# A three-helix minibinder for a plant EF-hand domain-containing protein

The target was an EF-hand domain-containing protein from Pentapetalae: MEKGSTSKEEIRTSGGNGQVLDGSDIMELVGNEEVFSSFVDHKFQELDRDRDGKLSVKELEPAVADIGAALGLPAQGSSPDSDHIYSEVLNEFTHGKQEKVSKTEFKGVISDFLQGMAAGLKRDPIVILRMDGEDLLEFIKGPGYEAEMVSLFSQLESPGGSLHHHIVKALEQLTVDQGMPPSSDSWVMSNIVEPALQSCAGQDQDKPPSQETFLVEFKKVAQCVAQRLKEQPVIVAHSENTFDGSGIKRLLSNKFELDKNLNTAIENVPKDRNGKISKEYLRVALDTVAPSADLPPVGAIHEMDNVISEMLKMMNADDGKLVKEDEFKKVLTEILGSIMLQLEGSPISISSNSVVHEPLANSSSTFLQPPS

The starting binder had 68 residues: MRRRSGPERFAYFFYRLRYENFELYLLVVSFILLFLFNDEDFDTEIARSLRRDARRLARIGRRYFDRQ

Co-folded model of the target and the binder:
Amino acid sequence: MEKGSTSKEEIRTSGGNGQVLDGSDIMELVGNEEVFSSFVDHKFQELDRDRDGKLSVKELEPAVADIGAALGLPAQGSSPDSDHIYSEVLNEFTHGKQEKVSKTEFKGVISDFLQGMAAGLKRDPIVILRMDGEDLLEFIKGPGYEAEMVSLFSQLESPGGSLHHHIVKALEQLTVDQGMPPSSDSWVMSNIVEPALQSCAGQDQDKPPSQETFLVEFKKVAQCVAQRLKEQPVIVAHSENTFDGSGIKRLLSNKFELDKNLNTAIENVPKDRNGKISKEYLRVALDTVAPSADLPPVGAIHEMDNVISEMLKMMNADDGKLVKEDEFKKVLTEILGSIMLQLEGSPISISSNSVVHEPLANSSSTFLQPPS
Amino acid sequence: MRRRSGPERFAYFFYRLRYENFELYLLVVSFILLFLFNDEDFDTEIARSLRRDARRLARIGRRYFDRQ
């Protein structure tokens, strides 16, 4: 018997204001072959309305349209921006144009699709946070406030910069972990931050502050921000990932796993009549190794691709020359080491936020998007 | 670029989408989850959890159309 409380399915009861989507539910489903096969059978029968053990784009279109409507997307054909979402979904499930797919092909695609989605979510979980000011109050009252804000104040520098300038810049630097919604969101700026600055900032805003004055005055403004968030909470979808080379270090420190990955990588590249491999395939080999090194797929993240290209150039590894397998493995290992060192010195951090504010409880009008 | 197959192809797709447009990523994830798990005849606890998550993500991801 399932209860609606205190079960493992209600993970959110353990502490934070958030809910985490990390792909674990998806992997649990796919990993249970009996349940997954039953799921696919039911879904295929639902979609295969006319016949015959095969699915086409025409058979999928009504279900796709129904889900789009349930998600609040504009209708198919009414907006170019939404139509590519519809077409991408249809294309992924039909292997492209109007080809029909069997149930076995459909199951394989769904399994692969869900595993790919879950792998991404495991690396970059989506955290949904409700920001109501309590975390911000805990931060400013907490033992770390002075140390963190002193550090931030010294990073802001700017001799002669006004107190107002320092407060605004400090608010921009606070994170969702500290209880501050992203000030880059125009609604947050207009309805939370600007009113707090206007009502709670003290005198002497045009004068350069001392560190002590900054700490006192910033706390006052932050308390006002927290109060406004209590009155108008916001919902933030947050995702963050850092590539710092630690995954590469782990792989390079495990000779068995490294040799296994290197062998898999050379199996996946063309060889000439003498068994030699062109260095032009180092990117392909790196892509093969990337999951084991906690790297994104090659081509997926522009900033990472720039690091890869610079390391290849620095090592003269982009010259296309043919080398024996042992030399190819050695060069690939050296490239991994170079990428690791570069990332250790200059990590790649990607943080994304999207904000929605809650509607007022006593309002009969809802927050609506206009029709497209 | 090498041909990716199986889960690697879709991992590439989601990685690219995630870093190119976060709201669109949320919408695509939610669309897929609802498309697959909107079958009332297959009402497991996992399916209910995924539908719940998908609806929450869609509410947020609709911001994509506010930015266009």

The binder's second helix lay against a broad hydrophobic surface that included target F39, I67, L71, F113 and M117. Its first helix reached from target F113 to the loop around P296 and P297. Its third ran past target D25 and L21 to a group of strands bearing I128, A237, S354 and V356.

All structures and effects described here came from computation, and none was measured in an experiment. Each mutant was compared with the template, meaning the best design up to that point. Mutations always refer to the binder.

## A54D and F65W

The mutant combining A54D and F65W, both in helix 3, scored below the starting template. F65 had rested against target L73, P74, D81 and S82. The larger tryptophan lay against target L360 and F367 instead, and the binder shifted its pose. Position 54 had no consistent contact as either alanine or aspartate. Leaving the original patch may explain the predicted loss, although the new charge could also have contributed.

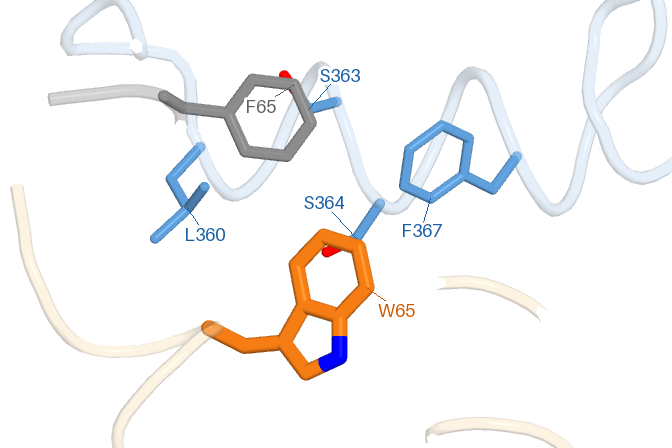
F65W near target L360 and F367, with the old binder laid onto the new pose, the old side chain in gray, the new one in orange and target residues in blue. Only one of the repeated predictions is pictured each time, with dashes for its possible hydrogen bonds; the discussion ignores those that don't recur across predictions.

## I46T and D53S

Together, I46T and D53S in helix 3 were predicted to be harmless, but offered no gain and were not kept. Threonine 46 held on to target D25 and lost E28. Serine 53 removed a negative charge from beside target D25, yet only grazed L21, against which the aspartate had rested. Relief of repulsion may have been offset by poorer packing.

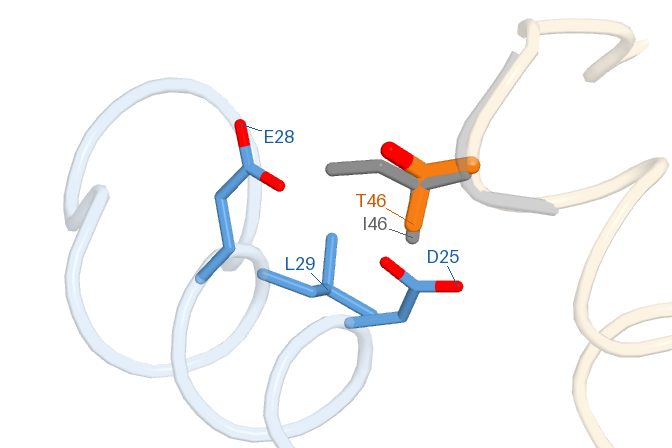
I46T beside target D25, E28 and L29.

## F22Y and I46P

With F22Y and I46P, the modelled interaction was about as strong as before, and the template stood. Tyrosine 22 in helix 2 preserved the ring's contacts with the target strands and added hydrogen bonds to S239. Proline 46 still touched target D25 and E28. Elsewhere, binder R2 and R4 lost their salt bridges to target D287, so the new polar contacts came with losses of others.

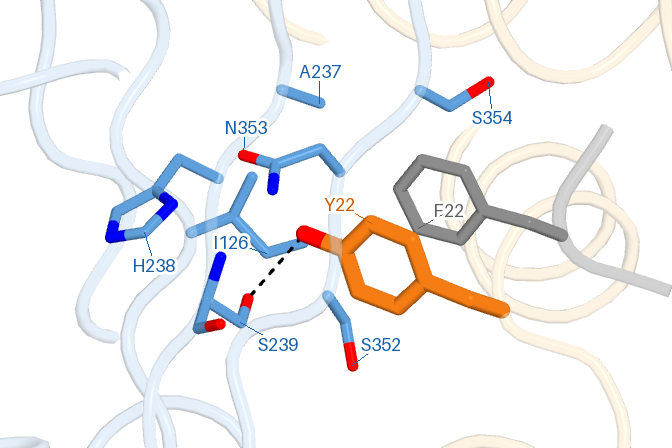
F22Y among target A237, S239, S352, N353 and S354.

## M1E and R4L

The N-terminal mutations M1E and R4L scored level with the template and were set aside. M1 had touched target V298, while R4 had bonded to the backbone of that residue and formed a salt bridge with target D287. Neither replacement found a firm partner. The tolerance suggested that these tail contacts contributed little, though new contacts from binder Y15 may have compensated.

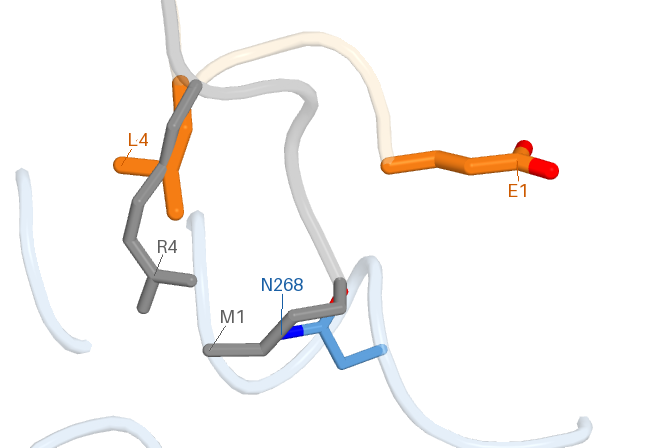
M1E and R4L with target N268, the old binder laid onto the new pose.

## S30Y and F37M

Introducing S30Y and F37M into helix 2 brought a predicted loss. Tyrosine 30 settled against target L71, which serine had scarcely reached. Methionine 37 retained target F39 but gave up L29. A flexible chain may have filled this hydrophobic site less well than the ring, but the cost could not be assigned to either mutation alone.

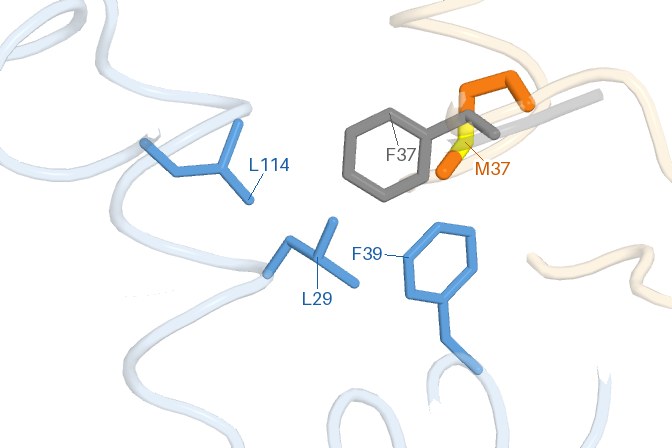
F37M with target L29, F39 and L114.

## D53T and I60F

The modelled interaction became stronger with D53T and I60F, and this mutant became the template. Threonine 53 removed the charge near target D25, kept the contact with L21 and formed a hydrogen bond to Q19. Phenylalanine 60 retained the isoleucine's partners and extended to target I235, V236 and V355. Fuller coverage of these largely nonpolar strand residues was a plausible source of the gain, although neither mutation was tested alone.

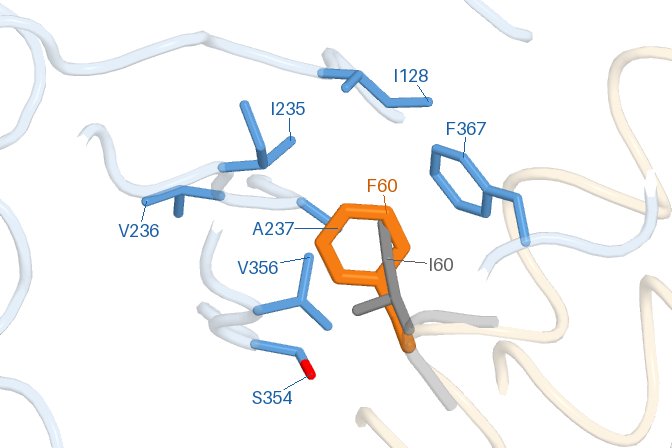
I60F against target I128, I235, V236, A237, S354 and V356.

## F10M and F60L

Pairing F10M with F60L produced neither a predicted gain nor a loss, so the template kept both phenylalanines. Methionine 10 in helix 1 stayed on target D112 and F113 but lost E92. Leucine 60 reached the same strand residues as phenylalanine and added a hydrogen bond from its backbone to target S354. An aromatic ring thus appeared unnecessary for covering this patch.

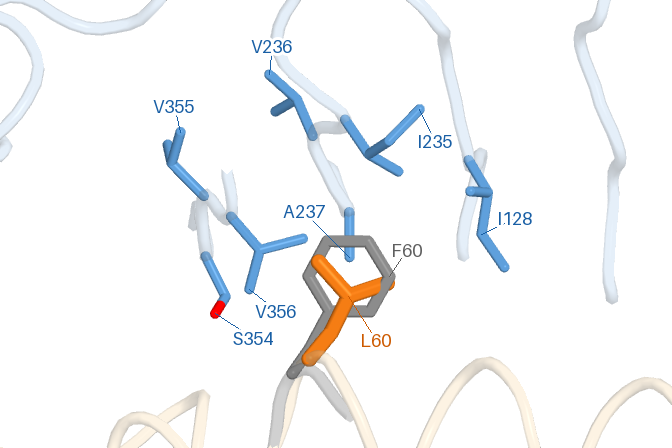
F60L against target I128, I235 to A237 and S354 to V356.

## Y12V and R63F

The combination of Y12V and R63F was predicted to be harmful. In helix 3, R63 had formed a salt bridge with target D185 and a hydrogen bond to the backbone of V355. Phenylalanine lay against target V355, V356 and H357 but could supply neither polar interaction. In helix 1, the smaller valine 12 lost target G299. The arginine's bonds may have been worth more than the added packing, though the valine could have shared the cost.

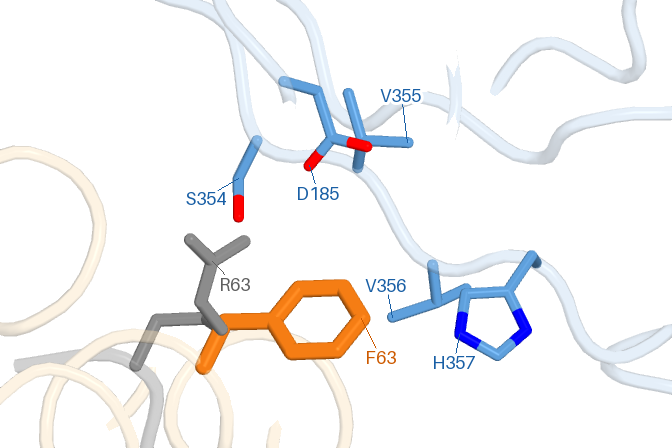
R63F near target D185, V355, V356 and H357.

## R16Q and L57K

A mutant carrying R16Q and L57K scored below the template. Position 16 in helix 1 touched target A300 before and after. In helix 3, lysine 57 abandoned the leucine's contact with target I126, forming a salt bridge with D185 and hydrogen bonds to S354 and the V355 backbone. The pose shifted, and binder F31 lost target V64 and G68. Accommodating a charge at this hydrophobic position may have disturbed packing elsewhere.

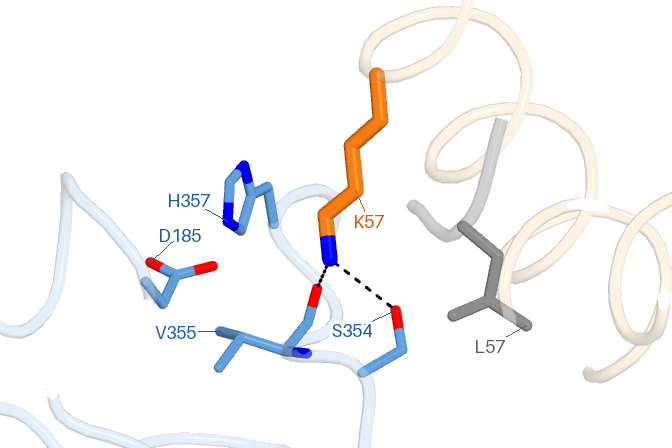
L57K with target D185, S354, V355 and H357, the old binder laid onto the new pose.

## R9E and V29M

R9E and V29M gave a predicted gain, and both were carried forward in a new template. In helix 2, methionine 29 kept the valine's contact with target M117 and also reached L121, as suits a longer nonpolar chain. In helix 1, glutamate 9 replaced a salt bridge to target E92 with a like-charge pairing, ordinarily unfavorable. Binder Y12 and Y15 also gained contact with target P291. The added packing may have outweighed the repulsion, but the two mutations were not separated.

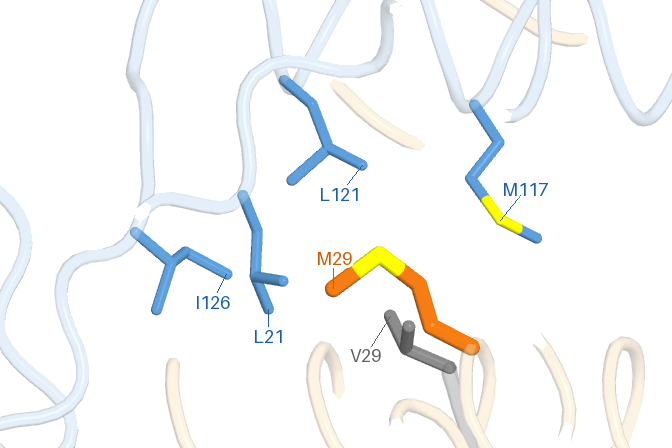
V29M among target L21, M117, L121 and I126.

## L34I and F60Y

With L34I and F60Y, the modelled interaction grew weaker. Isoleucine 34 in helix 2 touched target I67 and L71, just as leucine had. Tyrosine 60 gained a backbone hydrogen bond to target S354 but lost V236 and V355, which phenylalanine and leucine both reached and the original isoleucine did not. The hydroxyl may have spoiled the ring's fit, although altered branching at position 34 could also have mattered.

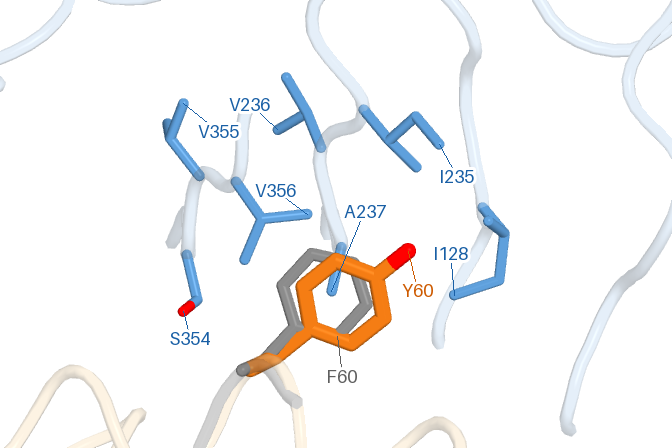
F60Y beside target I128, I235 to A237 and S354 to V356.

## R4W and T53L

The mutations R4W and T53L were predicted to be harmless, leaving the template in place. Tryptophan 4 only brushed the target, as the arginine did by this stage. Leucine 53 maintained contact with target L21 but could not hydrogen-bond to Q19, which suggested that this bond was dispensable.

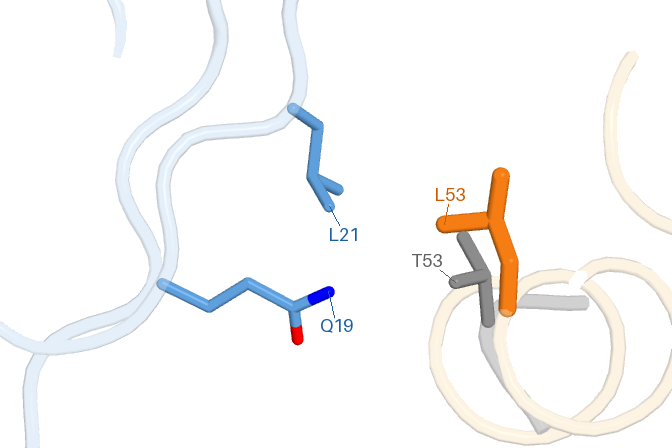
T53L next to target Q19 and L21.

## E20K and S49Q

Combining E20K with S49Q left the modelled strength essentially unchanged, and neither was retained. Position 20 in helix 1 had no lasting target contact with either charge. Position 49 in helix 3 merely skimmed target D25 as serine or glutamine. The result fitted their peripheral locations.

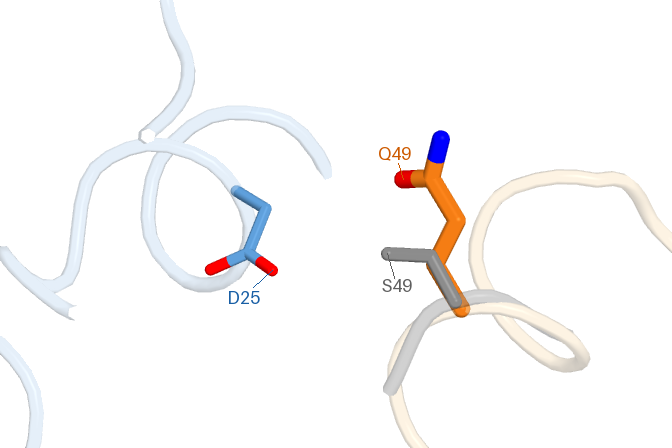
S49Q near target D25.

## S49Q and R56I

When S49Q was paired with R56I, the mutant scored on a par with the template and was not adopted. Glutamine 49 again made only glancing contact with target D25. Isoleucine 56 in helix 3 preserved the arginine's packing against target I128, while the hydrogen bonds to target Q19 from binder positions 56 and 53 both disappeared. This was further evidence that Q19 mattered little.

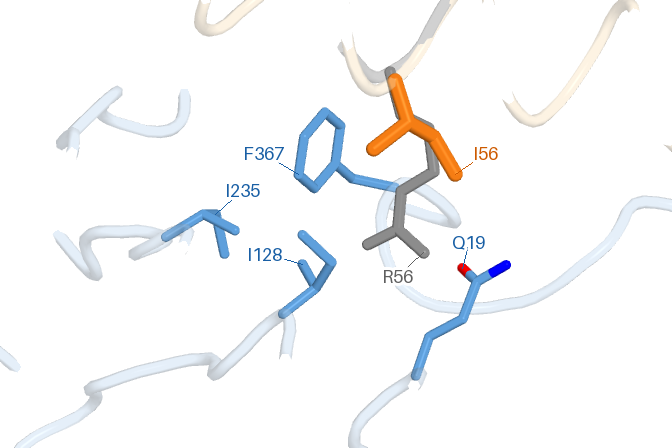
R56I with target Q19, I128, I235 and F367.

## The final design

The best design carried R9E, V29M, D53T and I60F. It scored above the starting binder, and its interface was predicted with confidence.

Its sequence was: MRRRSGPEEFAYFFYRLRYENFELYLLVMSFILLFLFNDEDFDTEIARSLRRTARRLARFGRRYFDRQ

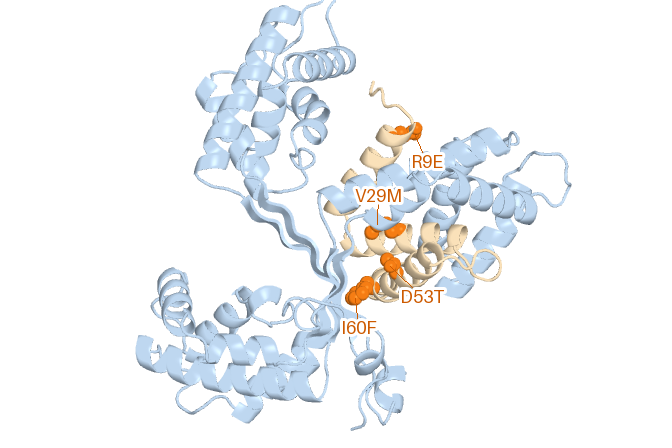
The final complex, with the target in pale blue, the binder in pale orange and the side chains changed by R9E, V29M, D53T and I60F as orange spheres.

## What the target wanted from a binder

The predictions favored an extensive hydrophobic interface centered on helix 2. Binder F31, L34 and F35 covered the surface around target I67, while I32, L33, L36 and F37 met target residues including F39, F113 and M117. Binder F10, F14 and F22 extended this packing. Many of these positions were never mutated, so their importance was inferred from contacts alone.

Both predicted gains included a nonpolar side chain with greater reach. The favored designs had methionine at position 29, spanning target M117 and L121, and phenylalanine at position 60, reaching target V236 and V355, with leucine apparently a workable substitute there. They also retained R63 opposite target D185 and had an uncharged residue at position 53 against target L21. Binder positions 1, 4, 20, 46, 49 and 56 tolerated the replacements tried.

The predictions disfavored mutants with lysine at 57, tyrosine at 60, tryptophan at 65, methionine at 37 or phenylalanine at 63, although each carried a second mutation that may have shared the blame. Overall, they favored extending nonpolar contact while preserving the existing pose, and extra hydrogen bonds or salt bridges were no guarantee of a gain.